Side-chain replacements in a nanobody designed against a single-stranded DNA-binding protein

The target was a single-stranded DNA-binding protein from Bacteroidota, with the sequence: MNQVQNSVTLIGNLGKDPQPINTQKDDTTMISFSLATNEVYNNKQGEKVTTTQWHRCVAFGKKAEVIKQYAQKGSKMAVQGSLRYTRYTDKEGVERFSVDITVNDFAFLDSKPEAQSA

The starting nanobody, numbered sequentially along its chain rather than by an antibody scheme, was: QVQLVESGGGLVQPGGSLRLSCAASGFTLSDYDNYWVRQAPGKGPEWLSHMSDDGSTIKYTDSVKGRFTISRDNAKNTLYLQMNSLKPDDTAVYYCVAQDDMFPEYPYWGQGTQVTVSS

All structures and effects on binding described here are computed predictions, not experimental measurements.

(1) The replacement F103Q, in the binder's CDR3, ranked far worse than the starting design. The phenylalanine had rested against the target's strand residues S32, F33 and R56, and with glutamine there the complex could not be modelled reliably. A flat ring can cover both nonpolar surface and the side of an arginine, so the flexible, polar amide was probably a poor substitute. The starting design remained the current lead.

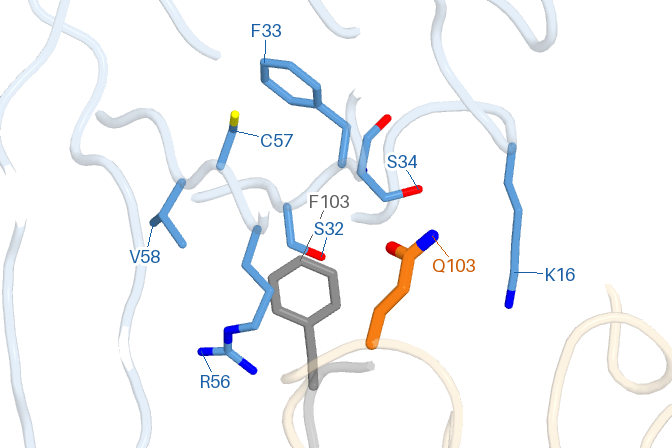
F103Q laid onto the earlier design's pose near target S32, F33 and R56, with the old side chain gray, the new one orange and target residues blue. These views use one predicted model apiece and draw its polar contacts as dashes; the text follows the consensus of the predictions, so the two can differ.

(2) With D100Y and Y106N together in CDR3, predicted affinity was much lower. The binder's D100 had formed a salt bridge with target K16, while its Y106 had lain against target I21 and M30. The variant removed both the charge and the ring covering those hydrophobic side chains, and it had no dependable pose. Either loss could have been responsible, and neither replacement was kept.

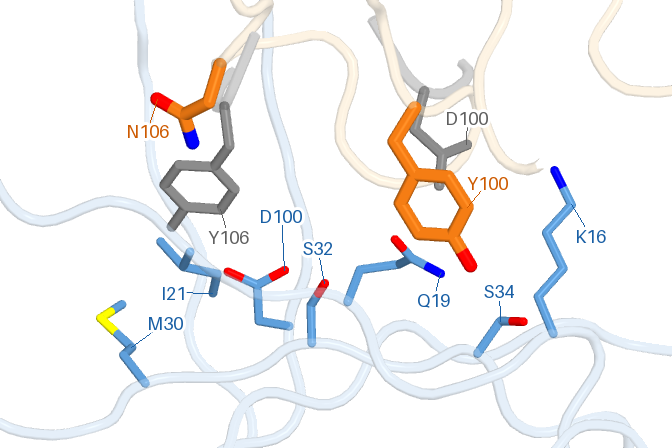
D100Y and Y106N, with target K16, Q19, I21 and M30.

(3) Exchanging the acidic CDR3 residues through D100E and E105D was expected to hurt binding. In the current lead, binder D100 paired with target K16, and binder E105 made a salt bridge with target R56, a hydrogen bond to S98 and a contact with Y88. Both charges were preserved, yet the variant's placement was uncertain, suggesting that side-chain length mattered at one or both positions. The current lead stood.

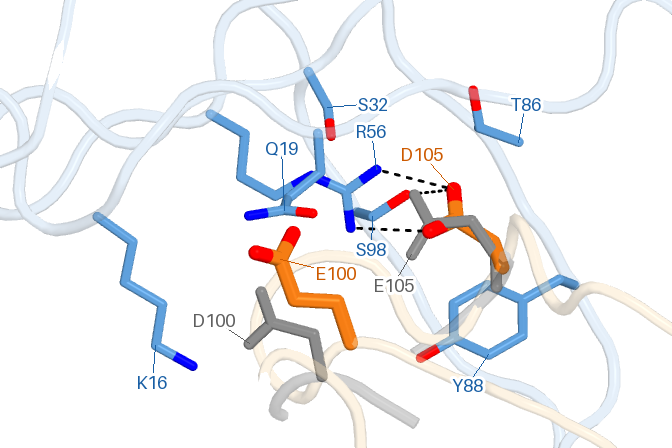
D100E and E105D, with target K16, R56, Y88 and S98.

(4) Y108H, at the end of CDR3, ranked better. The tyrosine had hydrogen-bonded to the backbone of target P20 and leaned on P20 and I21. Histidine kept the hydrogen bond but gave up the packing, while D31 in the binder's CDR1 settled against target Q19. The smaller ring may have allowed a more favorable fit along this target loop, although the contacts did not establish that. This variant became the current lead.

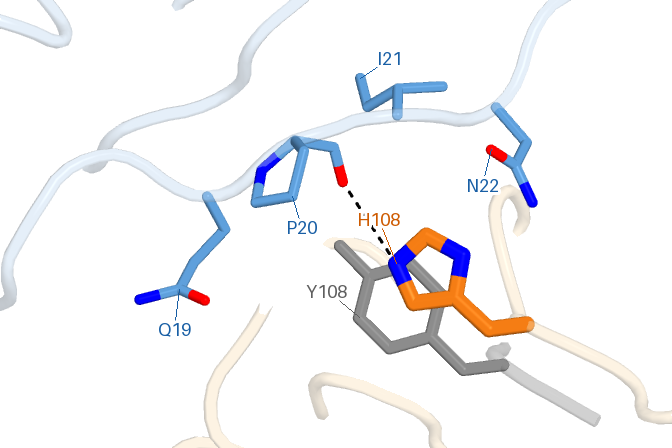
Y108H beside target Q19, P20, I21 and N22.

(5) Predicted affinity was far lower when Y35R in CDR1 was combined with E105I in CDR3. Binder Y35 had lain against target K91, so arginine would bring a positive charge toward a lysine. Isoleucine at 105 could supply neither the salt bridge to target R56 nor the hydrogen bond to S98. Both were plausible reasons for the lack of a reliable pose, and the pair was discarded.

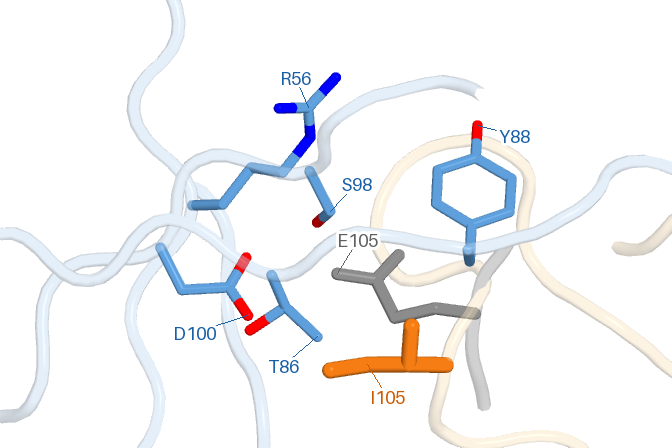
E105I, with target R56, Y88, S98 and D100.

(6) On its own, Y106K was expected to hurt binding severely. In the current lead, this CDR3 tyrosine covered target I21 and M30 and also hydrogen-bonded to target R84. Lysine offered no ring for the hydrophobic pair and would carry a positive charge toward the arginine, which probably explained why no convincing complex emerged. The tyrosine was retained.

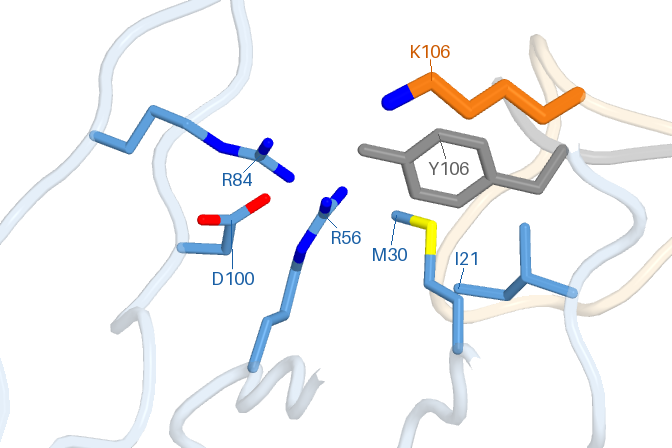
Y106K laid onto the earlier design's pose, with target I21, M30 and R84.

(7) The variant carrying D53S in CDR2 and Y106D in CDR3 ranked far below the current lead. Binder D53 had formed a salt bridge with target K16, which serine could not maintain. Aspartate at 106 might in principle have complemented target R84, but it was short and charged where I21 and M30 had met an aromatic ring. The pose was unresolved, the two effects could not be separated, and both replacements were dropped.

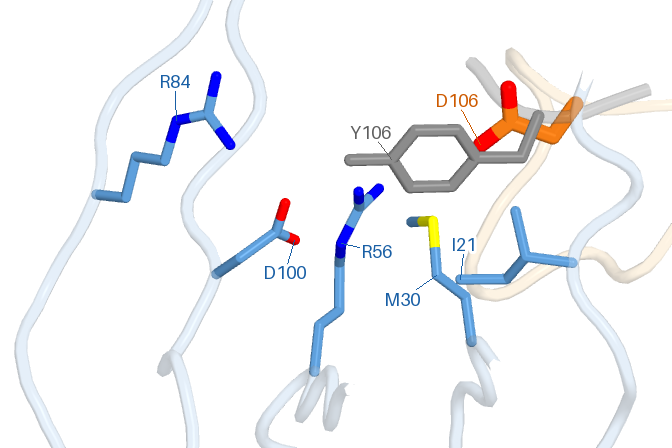
Y106D, with target I21, M30 and R84.

(8) E105D alone gave a much lower predicted affinity. The binder's glutamate had reached target R56, S98 and Y88 despite lying near the like charge of the target's D100. Aspartate is only one methylene shorter, yet the complex could no longer be placed with confidence, so the position appeared to need reach as well as charge. This replacement could have accounted for the loss in variant 3, although that pair fell less far against an earlier lead. Glutamate stayed.

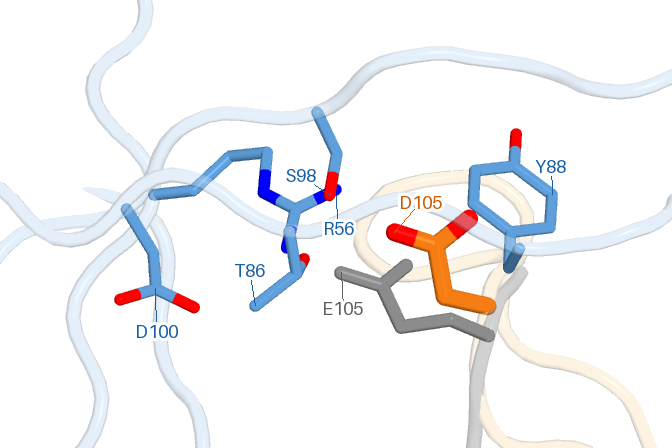
E105D laid onto the earlier design's pose, with target R56, Y88, S98 and D100.

(9) Y35F, in CDR1, ranked far worse. The tyrosine's contact with target K91 had been one of packing, which phenylalanine should also have been able to provide, but the variant had no trustworthy pose. The contacts did not explain so large an effect from removing a hydroxyl group. The current lead was unchanged.

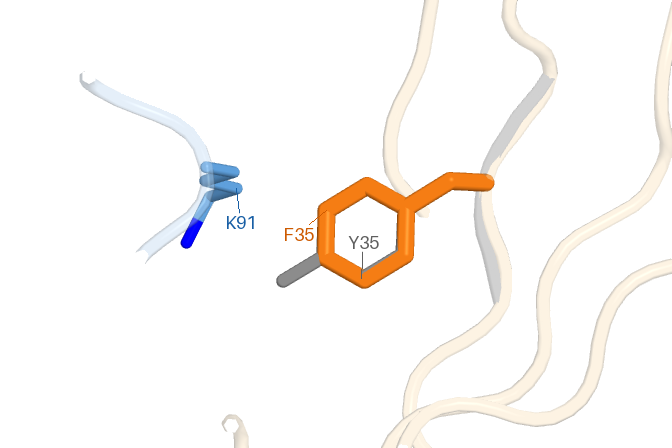
Y35F laid onto the earlier design's pose, next to target K91.

(10) Together, the CDR3 replacements D100V and P104L were expected to hurt binding greatly. Valine removed the binder's salt bridge to target K16, and leucine displaced a proline that had rested on target Y88. Proline both fits well against aromatic rings and restricts the backbone, so its loss may have disturbed the loop. With no firm pose and two changes, the cause remained open, and neither was adopted.

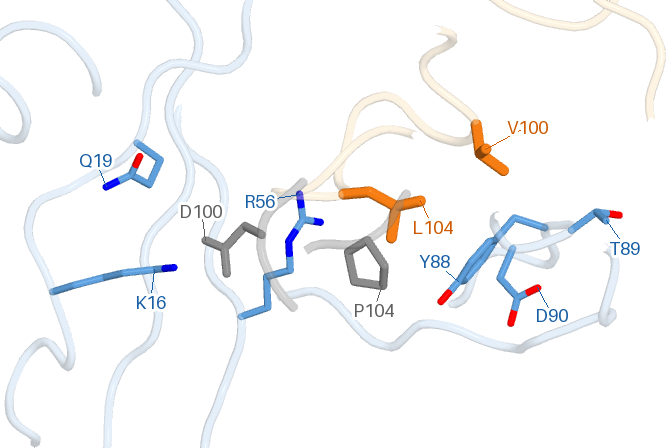
D100V and P104L, with target K16, Q19 and Y88.

(11) With G26F in CDR1 and D100L in CDR3, predicted affinity was higher. Binder position 26 only grazed target P20, whether as glycine or as phenylalanine. At 100, leucine gave up the salt bridge to target K16 and lay against Q19 instead. Exposed salt bridges often contribute little because their charges are well solvated anyway, and this one was evidently dispensable, so its loss alone was unlikely to explain variants 2 and 10. The contacts changed more at 100, but neither replacement was isolated. Both entered the current lead.

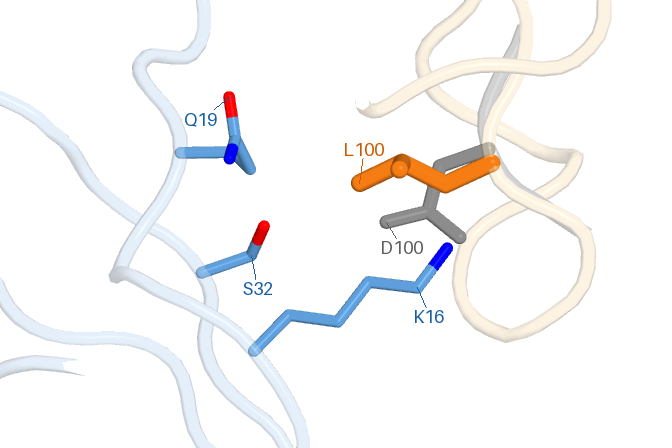
D100L, with target K16, Q19 and S32.

(12) A much worse ranking followed P104H in CDR3. The proline had sat against target Y88, and with histidine no reliable binding arrangement was found. Like the leucine in variant 10, histidine is larger and leaves the backbone freer, so the result suggested a need for proline's compact shape or its rigidity. Proline was kept.

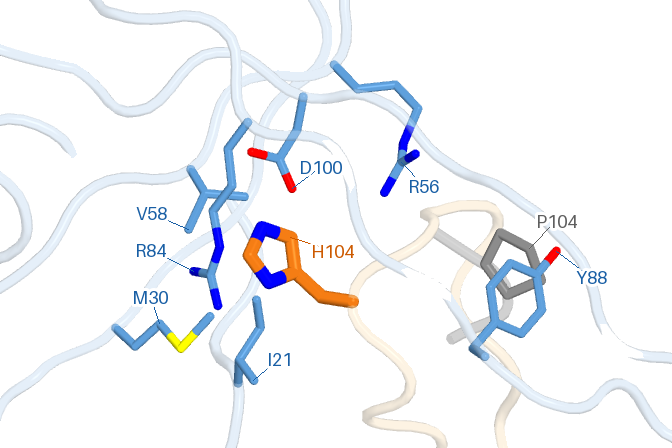
P104H laid onto the earlier design's pose, with target R56, R84 and Y88.

(13) F103Y and Y106Q, both in CDR3, made predicted affinity far lower. The first added a hydroxyl to the ring lying on target S32, F33 and R56, and the second put a polar amide where a ring had covered target I21 and M30. The pose became uncertain. Since lysine at 106 had sufficed for a large loss, glutamine might have done likewise, leaving the tolerance for tyrosine at 103 unknown. The pair was set aside.

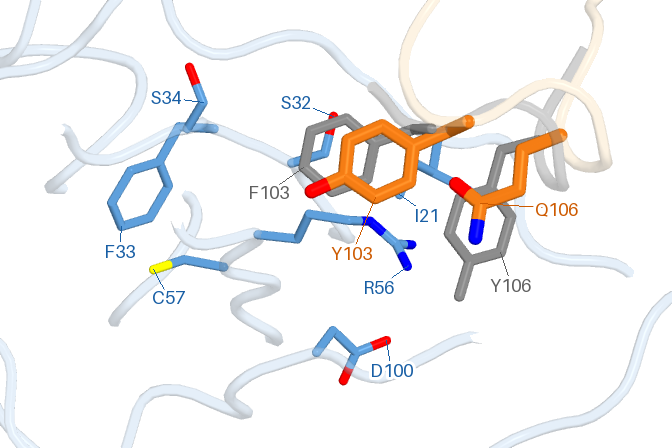
F103Y and Y106Q laid onto the earlier design's pose, with target I21, S32, F33 and R56.

(14) The CDR3 combination of Y106F and H108L was expected to help binding. Phenylalanine preserved the contact with target I21 and M30, and the tyrosine's hydrogen bond to R84 was already absent from the current lead. Leucine surrendered the hydrogen bond to the backbone of target P20 but fitted along I21, N22 and T23. Elsewhere, the binder's framework residue V2 gained contact with target T23 and a backbone-to-backbone hydrogen bond with Q24, while binder D53 lost its salt bridge to K16. A closer fit to the target loop plausibly outweighed the lost polar contacts, though the credit belonged to the pair. This variant became the current lead.

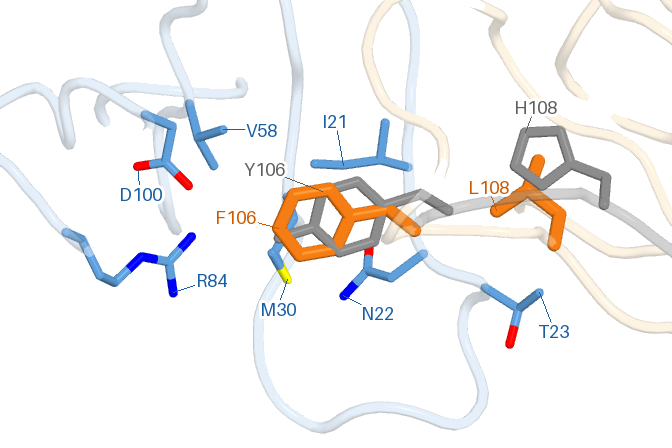
Y106F and H108L, with target I21, N22, T23 and M30.

(15) Y32I in CDR1 with Q99E in CDR3 ranked far worse. Binder Y32 had lain against target Q19 and hydrogen-bonded to the backbone of P20, a bond that an isoleucine side chain cannot make. Binder Q99 had hydrogen-bonded to target K91. Glutamate might have turned this into a salt bridge, but the pose was too uncertain to show one. The loss could not be assigned to either replacement, and both were left out.

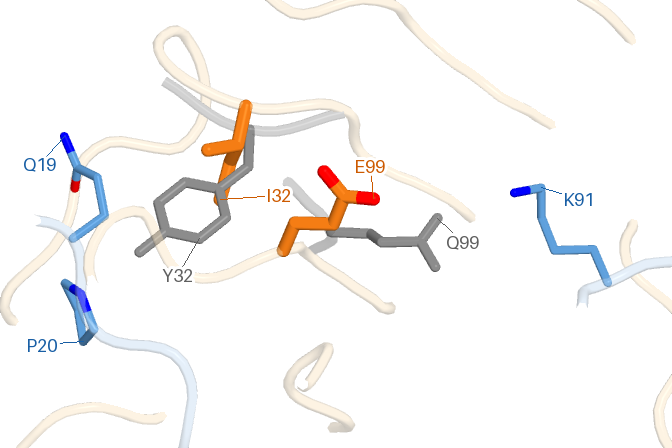
Y32I and Q99E laid onto the earlier design's pose, with target Q19, P20 and K91.

(16) For P104G in CDR3, predicted affinity was much lower. Glycine removed the ring that met target Y88 and gave the backbone great freedom, and no well-defined complex resulted. Because both smaller and larger residues had now fared poorly, crowding alone seemed an insufficient explanation, and proline's constraint and its fit against Y88 were more likely requirements. The current lead stood.

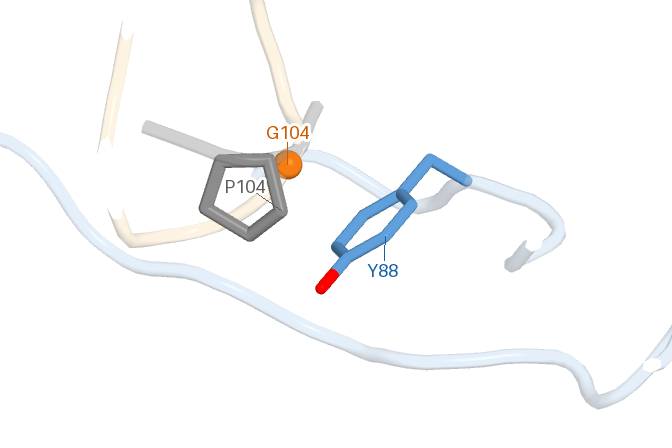
P104G laid onto the earlier design's pose, next to target Y88.

(17) E105F was expected to hurt binding substantially. In the current lead, this CDR3 glutamate paired with target R56, hydrogen-bonded to S98 and touched T86 and Y88. Phenylalanine would have relieved any repulsion from the target's D100, but it could make neither polar interaction, and the variant lacked a credible pose. Together with the aspartate result, this pointed to a need for a carboxylate at the proper distance. Glutamate was retained.

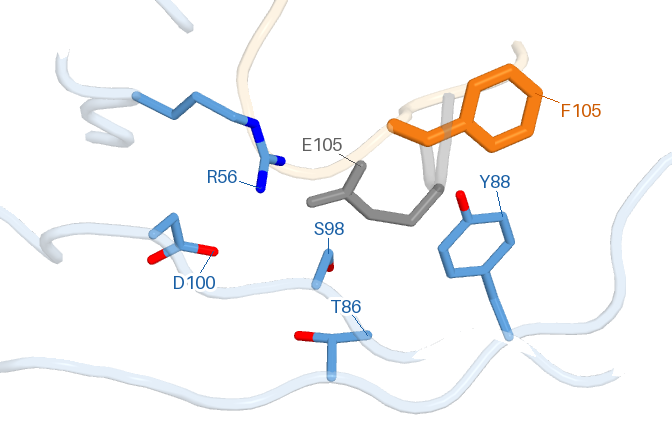
E105F laid onto the earlier design's pose, with target R56, T86, Y88, S98 and D100.

(18) The variant with D53W in CDR2 and F103S in CDR3 ranked far worse. Binder D53 now made only marginal contact with target K16, whereas binder F103 spanned target S32, F33, R56 and V58. Serine would leave most of that surface uncovered, which made it the likelier reason for the unreliable pose given variant 1, although the bulky tryptophan could have contributed. Neither replacement was carried forward.

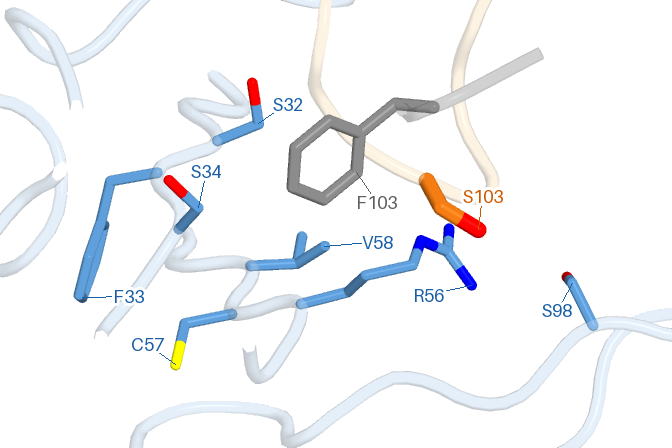
F103S laid onto the earlier design's pose, with target S32, F33, R56 and V58.

(19) When F27L and Y32T were made together in CDR1, predicted affinity was far lower. Binder F27 had rested on target P20, while binder Y32 had touched Q19 and hydrogen-bonded to the P20 backbone. Threonine has a hydroxyl but was probably too short to reproduce that bond, and leucine lacks a flat face for the proline. No pose was secure enough to distinguish these effects, and the current lead was kept.

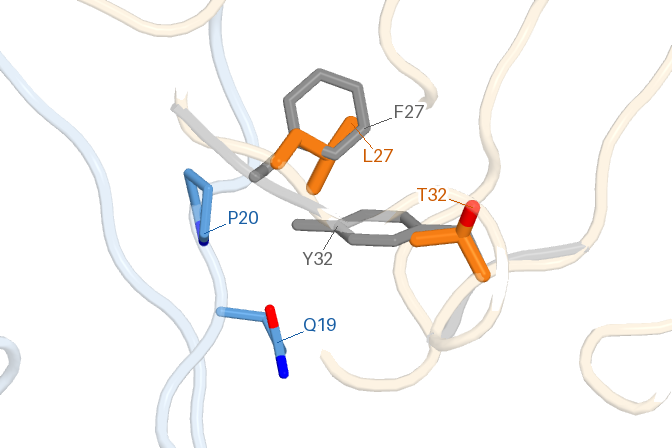
F27L and Y32T laid onto the earlier design's pose, with target Q19 and P20.

The best design was variant 14, which ranked far better than the start and had a confidently modelled interface. It carried G26F, D100L, Y106F and Y108L, the last reached by way of histidine.

Its sequence was: QVQLVESGGGLVQPGGSLRLSCAASFFTLSDYDNYWVRQAPGKGPEWLSHMSDDGSTIKYTDSVKGRFTISRDNAKNTLYLQMNSLKPDDTAVYYCVAQLDMFPEFPLWGQGTQVTVSS

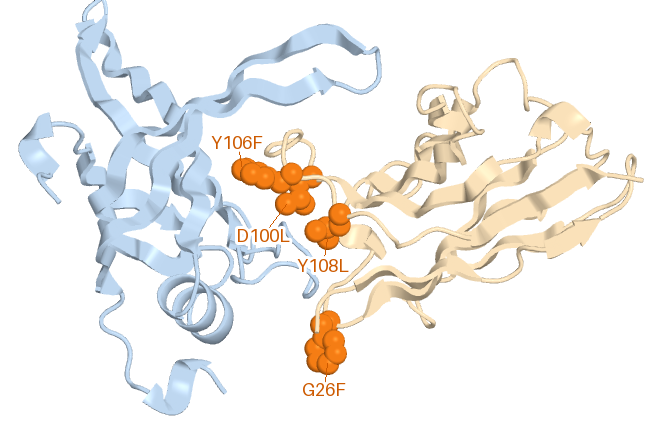
The whole final complex, with the target pale blue, the binder pale orange and the side chains that differ from the start shown as orange spheres.

The predictions favored a binder whose CDR3 residues 103 to 106 were closely matched to the target's strands. They favored phenylalanine at 103 over target S32, F33, R56 and V58, proline at 104 against Y88, and glutamate at 105 reaching R56 and S98. At 106 they favored an aromatic ring over target I21 and M30, with no need for a hydroxyl. Single replacements at each of these positions caused large predicted losses, as did phenylalanine in place of binder Y35, beside target K91.

The gains came mainly around the target loop from Q19 to Q24, where leucines at binder positions 100 and 108 suited the modelled surface, each introduced alongside another replacement. Salt bridges to target K16 appeared expendable. The binder's F27 and Y32 were worth preserving against this loop, although they were changed only in pairs. The predictions argued against polar or charged substitutes for the rings at 103 and 106, against removing the proline at 104, and against shortening or neutralizing the glutamate at 105.